The target is a dual specificity protein phosphatase family protein from a Deltaproteobacteria bacterium.

Target sequence: MREVAPGIFIDGTLNKVCLYPEVNDDTAVIHAAKDPCHRKRLGYTTRGAPKDHPHEHSLREGRHLILNMVDAPEPRYFLPLMFHQARDFAAEHRAQGRALIIHCNEGRSRSTSLALVILATSGALPSASYAEARAAYTALDPLYAPNDGVRLFLETHWAQVCGVYDVDSAVTT

Starting nanobody, numbered sequentially along the chain: QVQLQESGGGLVQAGGSLRLSCAASGSLSSNYIMGWYRQAPGKQREFVAISAETTTYEAGSVKGRFTISRDNAKNTVYLQMNSLEPEDTAVYYCNVLDMFGIYWGQGTQVTVSA

Predicted starting complex, target first:
Amino acid sequence: MREVAPGIFIDGTLNKVCLYPEVNDDTAVIHAAKDPCHRKRLGYTTRGAPKDHPHEHSLREGRHLILNMVDAPEPRYFLPLMFHQARDFAAEHRAQGRALIIHCNEGRSRSTSLALVILATSGALPSASYAEARAAYTALDPLYAPNDGVRLFLETHWAQVCGVYDVDSAVTT
Amino acid sequence: QVQLQESGGGLVQAGGSLRLSCAASGSLSSNYIMGWYRQAPGKQREFVAISAETTTYEAGSVKGRFTISRDNAKNTVYLQMNSLEPEDTAVYYCNVLDMFGIYWGQGTQVTVSA
Repeated sequence: MREVAPGIFIDGTLNKVCLYPEVNDDTAVIHAAKDPCHRKRLGYTTRGAPKDHPHEHSLREGRHLILNMVDAPEPRYFLPLMFHQARDFAAEHRAQGRALIIHCNEGRSRSTSLALVILATSGALPSASYAEARAAYTALDPLYAPNDGVRLFLETHWAQVCGVYDVDSAVTT
Repeated sequence: QVQLQESGGGLVQAGGSLRLSCAASGSLSSNYIMGWYRQAPGKQREFVAISAETTTYEAGSVKGRFTISRDNAKNTVYLQMNSLEPEDTAVYYCNVLDMFGIYWGQGTQVTVSA
């Protein structure tokens, strides 16, 4: 686990995924992993989450945000909703003085991409383009290594990711 | 509550230099990040530089002419601005990110005359 910004931590150890909540009352967690976190929490055994489940894409439980996020090779598997919910969740809990842990299976791609967007949209990093935000974030966290899917998604959807949350787009979740 | 005080702005001729300072006071977390942004008339606010405790990054738009530095003992960040050009004319804002959020200064005017 590493601190990439004040009170924002990245973790990539699979053995510690989904076990954070009970130890720290002053901690909030974003689980950026379909497997095991989203699957375990919704209890499905199918390859993907049930279509049209109210929490097909995300679930928020108290100090936990659980995202159906796969480090897929193509941008179509990522949703602006996932980043919008991560931004809102982070802002809420950090304002209360909570440390934020963002984890995925490797701590290099999904979790770090969420941290990058949270910081850029807070005003702590540049937000004019993904390229500039990435350069500034990489200076803070040299371990950032996004796979092609999330990288291409952020390159092509940066304005939407940084912009206003669209409630109508979120209805399908 | 965190308070920020910028200083060092003013009028300078093209090719000149200025050094901006921003002192943070109040209850800061021990691992805060400080930065500089600027806003020219009629333009969006533009990122200039950030300084973490041991790491810095300056925007490509300042072409290696600007250098951010930090005095951790004084909770103060500096922006050394060399080879100033008229397009550097803007209000320069400092900010600080701590674990609770981000705080902004009031800004200091920098005017570069031809």

All structures and binding effects here come from computation, with no experiment behind them.

Trial 1 is L97F in the nanobody's CDR3, where the leucine packs against target P6 and A124. Predicted binding is improved. The phenylalanine keeps both partners and also reaches target R94 and L119, so the larger ring probably fills a mostly nonpolar space that leucine leaves partly empty. Nearby, binder M99 picks up target A99, while binder I102 loses A124. L97F becomes the baseline.

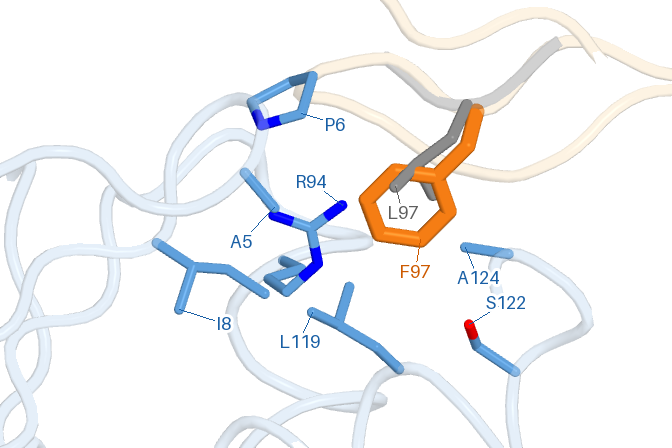
L97F beside target P6, R94, L119 and A124, with the old side chain in gray, the new one in orange and target residues in blue. The close-ups each come from a single predicted structure, whose polar contacts are dashed; a bond that most other predictions lack is treated as absent in the text.

Trial 2 makes two CDR3 mutations, N95T/F97E. The asparagine hydrogen-bonds to the backbone of target G123, and the phenylalanine has the four partners just described. Predicted binding is sharply reduced, and the model cannot place the nanobody with confidence. Burying a carboxylate among nonpolar groups is likely costly, even near an arginine, and threonine may be too short to reach G123. The two effects can't be separated.

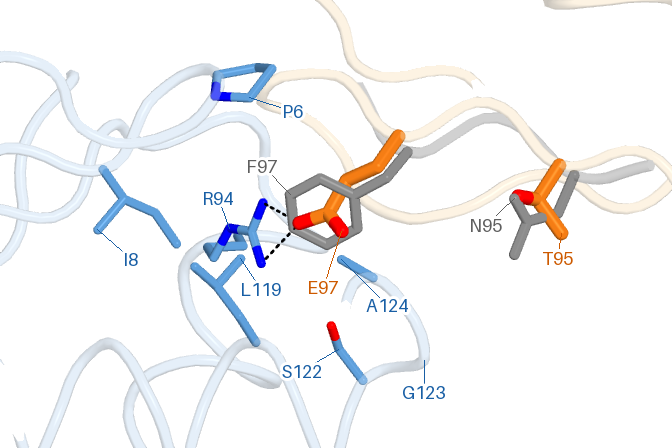
N95T/F97E with target P6, R94, L119, G123 and A124.

Trial 3 tries A52I in CDR2, where the alanine only grazes target L140. The result is a large reduction in predicted binding, with no reliable pose to inspect. A hydrophobic side chain next to a leucine is chemically reasonable, but there may be no room here for a bulky, branched one.

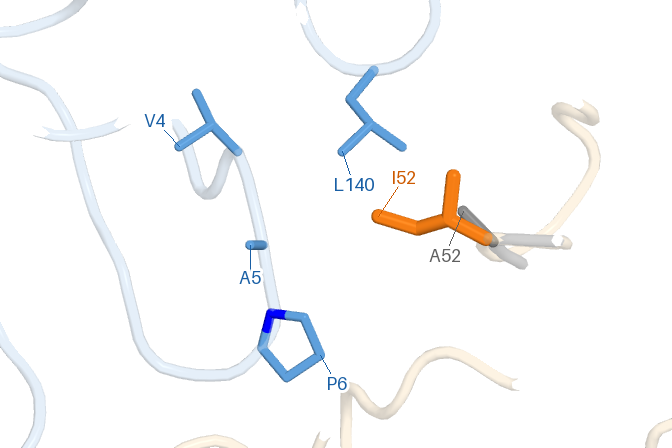
A52I laid onto the earlier design's pose, near target P6 and L140.

Trial 4 is D98T. This CDR3 aspartate hydrogen-bonds to target R94 through its own backbone. Predicted binding is reduced. Threonine keeps that bond, but over in CDR1, binder N31 loses its hydrogen bond to target E3. The effect may be indirect, with the aspartate side chain helping to hold the loops in shape.

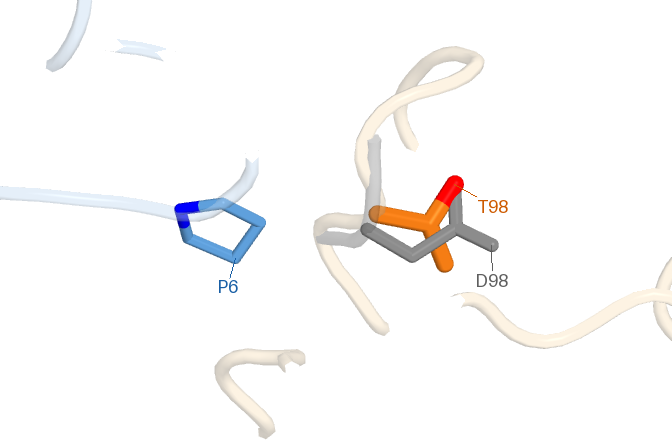
D98T with target P6.

Trial 5 combines Y57W/I102L. The CDR2 tyrosine lies against A135, A136 and A139 on a target helix, and the CDR3 isoleucine rests on target G123. Together the mutations reduce predicted binding. Both new residues touch the same partners as the old ones, so the contacts don't explain the loss or show which mutation causes it.

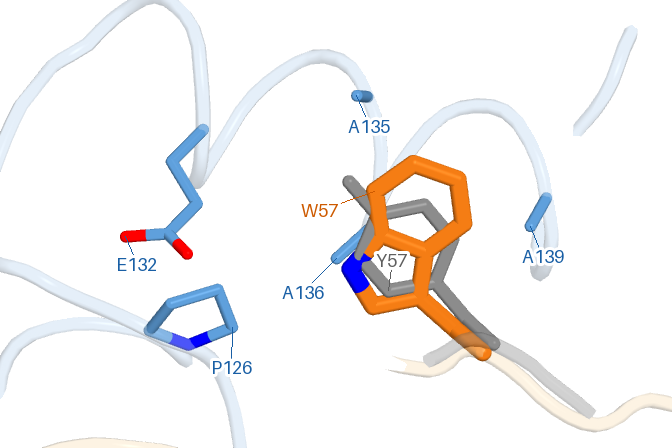
Y57W beside target A135, A136 and A139.

Trial 6 is F100Y, adding a hydroxyl to a CDR3 ring that packs against target G97. Predicted binding is greatly reduced. The tyrosine still meets G97, and the only contact lost is between binder T55 and target A139, some way off. That hardly accounts for so large an effect, though the hydroxyl could be awkward to accommodate without a hydrogen-bond partner.

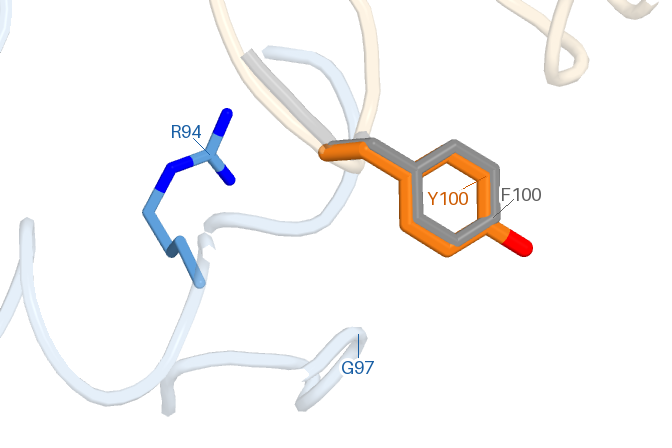
F100Y with target R94 and G97.

Trial 7 makes the single mutation Y57H, at the tyrosine covering the target's three helix alanines. Predicted binding is much reduced, and the docking arrangement becomes uncertain. Alanines leave a fairly flat, nonpolar face on a helix, and the smaller, more polar histidine ring probably covers it less well.

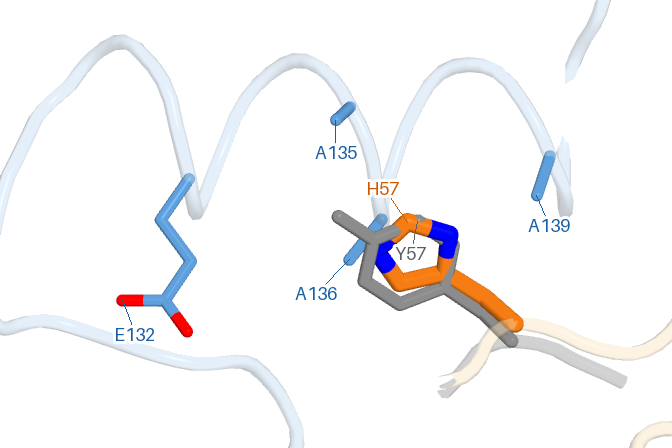
Y57H beside target E132, A135, A136 and A139.

Trial 8 pairs Y57W/M99Q. The tyrosine sits on that same helix, and the CDR3 methionine contacts target A99. Here predicted binding is strongly reduced, and no dependable pose emerges. The loss is larger than with tryptophan in trial 5, which hints that a polar amide is a poor substitute for methionine. Neither mutation is tested alone, though, so that remains a guess.

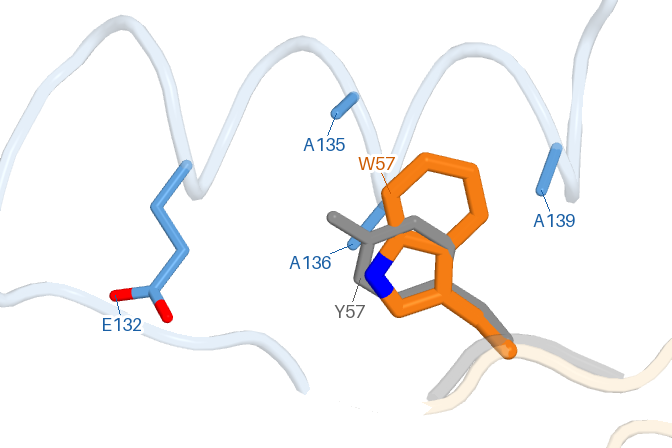
Y57W laid onto the earlier design's pose, beside target A135, A136 and A139.

Trial 9 is F97T, replacing the ring that touches target P6, R94, L119 and A124. This reduces predicted binding by a wide margin and leaves the complex without a trustworthy pose. Threonine is small and partly polar, so it presumably leaves the space unfilled. Taken with the leucine and glutamate variants, it suggests that position 97 needs hydrophobic bulk.

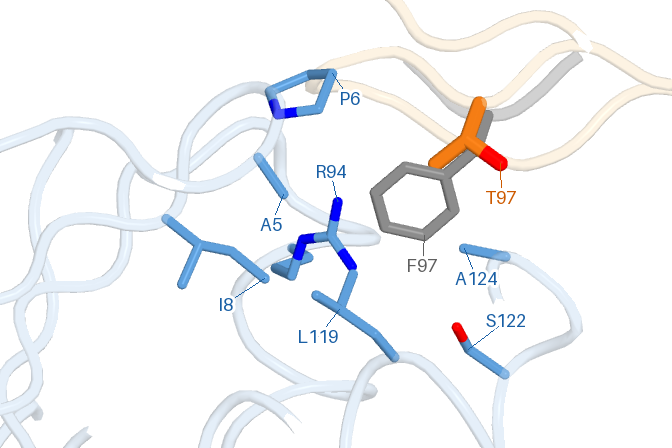
F97T among target P6, R94, L119 and A124.

Trial 10 tries N31Q in CDR1, where the asparagine hydrogen-bonds to target E3 and packs against P6. Predicted binding is essentially unchanged. The longer glutamine keeps P6 but gives up the bond to E3, which therefore seems to contribute little. That also makes its loss an unlikely explanation for trial 4. The baseline keeps N31.

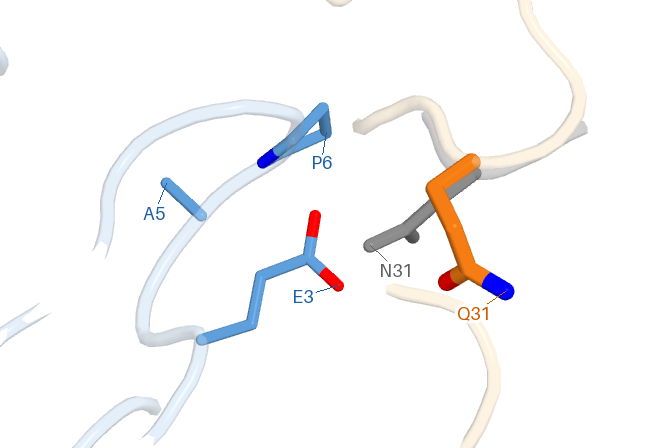
N31Q with target E3, A5 and P6.

Trial 11 is D98Y, at the aspartate whose backbone bonds to target R94. A steep reduction in predicted binding follows. The backbone bond survives and no other contacts change, so they offer no explanation. Since both threonine and tyrosine fare worse, the aspartate's charge or its influence on loop shape may matter.

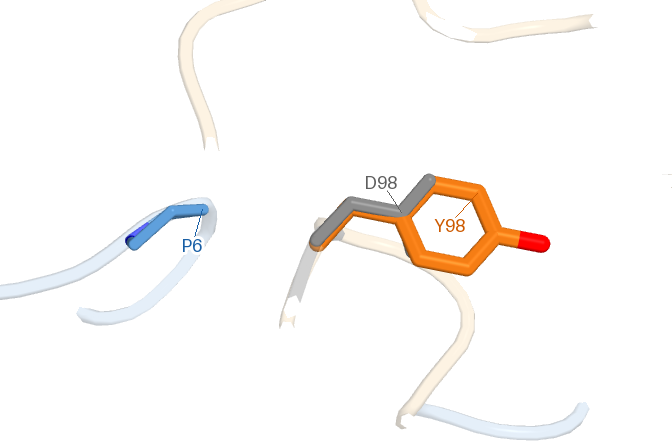
D98Y with target P6.

Trial 12 combines I50T/I102M. The CDR2 isoleucine packs against target L140, and the CDR3 isoleucine against target G123. Predicted binding is heavily reduced, and the model finds no convincing placement. Threonine would offer L140 less nonpolar surface, and methionine is longer and more flexible than the isoleucine it replaces. Either or both could be responsible.

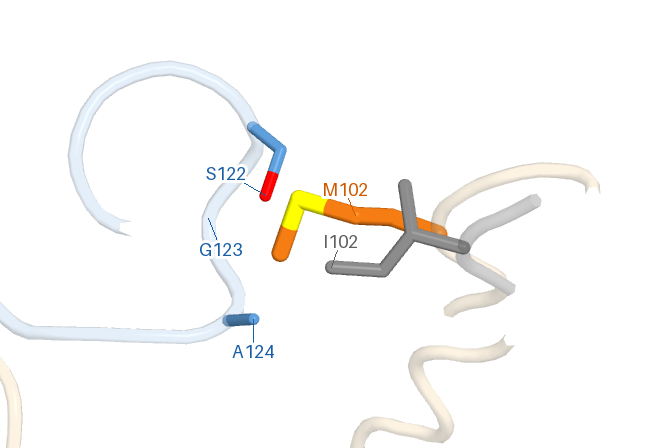
I102M laid onto the earlier design's pose, near target S122, G123 and A124.

Trial 13 is G101S, at a CDR3 glycine that just brushes target R94. Predicted binding is markedly reduced. The serine makes no consistent contact, yet the interface shifts around it. Binder F100 gains target I8, A90 and A91, while binder Y37 and N95 lose their hydrogen bonds to the G123 backbone and binder F97 loses R94. Glycine probably permits a loop conformation that serine disfavors, and the new packing does not make up for it.

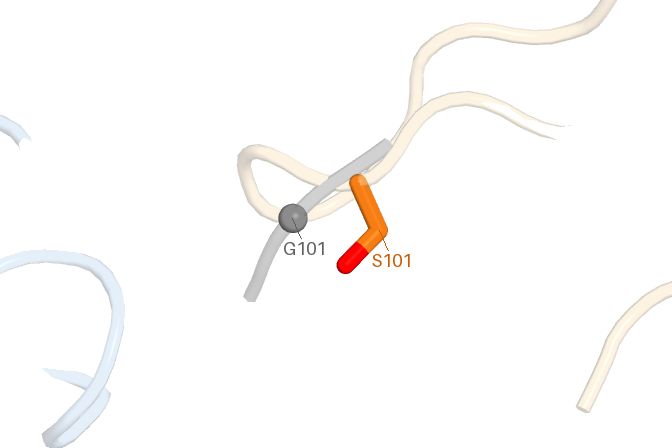
G101S, with no target residue close enough to be drawn.

Trial 14 makes the mutation I102T, where the isoleucine rests on target G123. This time predicted binding is improved. Threonine has a similar branched shape, and its hydroxyl can explain a new hydrogen bond to the backbone of target S122. That bond plausibly drives the gain, which comes despite binder N31 losing its bond to E3 and binder I33 losing L140. The baseline is now L97F/I102T.

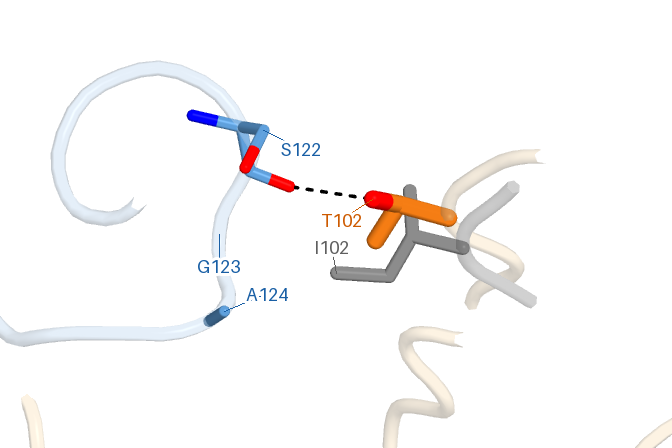
I102T beside target S122, G123 and A124.

Trial 15 is N95Y/T102I. The asparagine bonds to the backbone of target G123, and the threonine, which reverts to isoleucine, bonds to that of S122. Predicted binding is improved over the baseline. Y95 hydrogen-bonds to the backbone of target A124 and packs against that residue too, while I102 returns to G123. The N31 bond to E3 reappears, and binder framework residue Y37 adds packing against G123.

This variant differs from the trial 1 design only by N95Y, so the tyrosine earns the credit, probably by supplying both a ring and a hydrogen bond. Y95 together with T102 is untested. The baseline becomes N95Y/L97F.

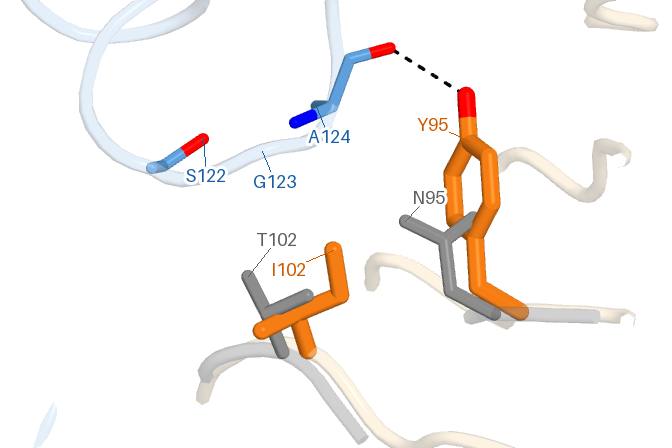
N95Y/T102I with target S122, G123 and A124.

Trial 16 tries Y57E, at the tyrosine lying across target A135, A136 and A139. It greatly reduces predicted binding, and the pose can no longer be trusted. Glutamate removes the ring and puts a negative charge on a nonpolar patch, where nearby target E132 may also repel it. As with histidine, a more polar residue seems a poor match for this helix.

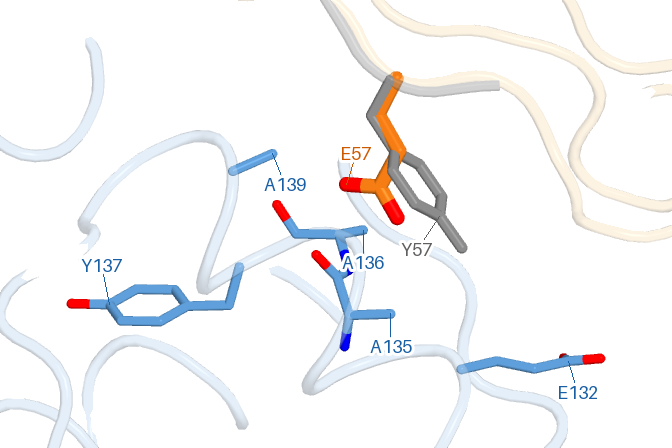
Y57E laid onto the earlier design's pose, near target E132, A135, A136 and A139.

Trial 17 is I33Q in CDR1, where the isoleucine packs against target A5 and P6. Predicted binding is severely reduced. Glutamine holds on to P6 but loses A5, and binder Y37 loses its packing on G123, although binder N31 gains some against E3. The alanine and proline likely suit a compact hydrocarbon side chain better than a flexible amide.

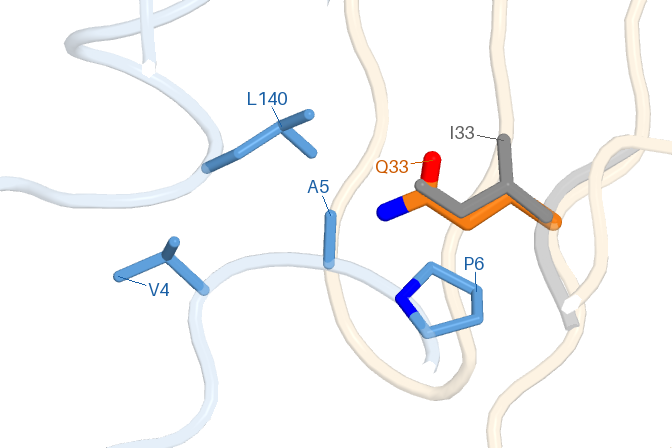
I33Q with target V4, A5, P6 and L140.

Trial 18 makes the mutation I102D, again at the isoleucine on target G123. The reduction in predicted binding is large. Aspartate makes only glancing contact with target R94 and S122. Binder Y95 gains a bond to the S122 backbone and packing on G123, but binder I33 loses A5 and binder M99 loses a backbone hydrogen bond to R94. Threonine's earlier result suggests that polarity itself is acceptable here. A carboxylate, however, cannot donate a hydrogen bond to backbone carbonyls and is costly to shield from water.

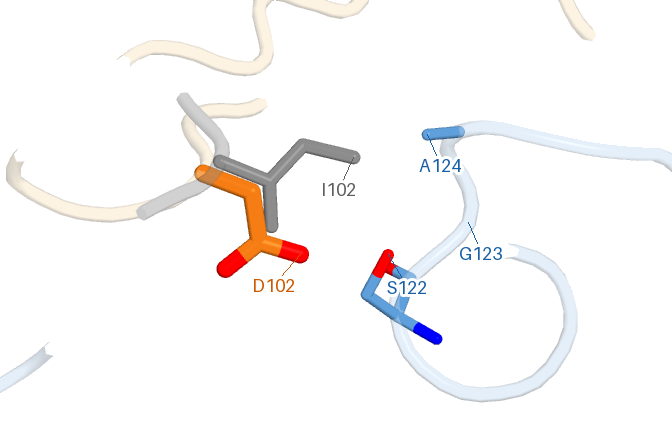
I102D beside target S122, G123 and A124.

The best design overall is the trial 15 baseline, N95Y/L97F, with a confidently modelled interface and predicted binding much improved over the starting nanobody.

Final sequence: QVQLQESGGGLVQAGGSLRLSCAASGSLSSNYIMGWYRQAPGKQREFVAISAETTTYEAGSVKGRFTISRDNAKNTVYLQMNSLEPEDTAVYYCYVFDMFGIYWGQGTQVTVSA

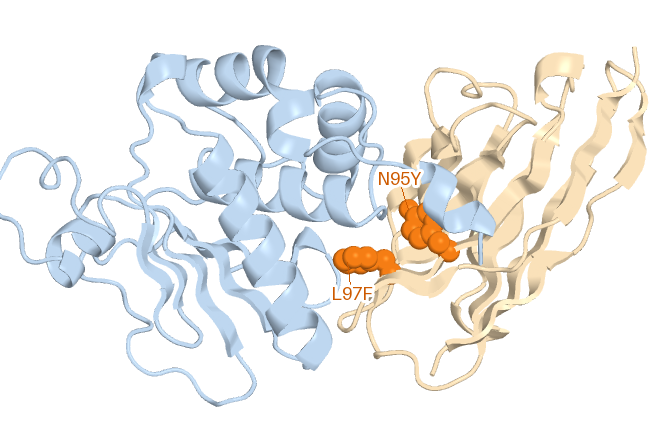
The final complex, with the target in pale blue, the nanobody in pale orange and the side chains that differ from the start as orange spheres.

For this target, the predictions favor nonpolar packing combined with hydrogen bonds to exposed loop backbone. At binder position 97, they favor a large hydrophobic ring reaching target P6, R94, L119 and A124. At 95, they favor tyrosine, which both packs against and bonds to target A124. Framework Y37 bonds to the same loop at G123 and L125, and framework F47 covers P126, though neither is varied here. Position 102 suits a neutral, branched residue, either isoleucine or, at least alongside N95, threonine.

Around that core, the predictions favor keeping binder Y57 on the target's alanine-rich helix, I33 on A5 and P6, and F100 on target G97. They also favor a small residue at 52 and keeping D98 and G101, which may support the shape of CDR3. Position 31 accepts either asparagine or glutamine. The changes to avoid are polar or charged replacements at 33, 57 and 97, a carboxylate at 102, and added bulk at 52, 98, 100 or 101.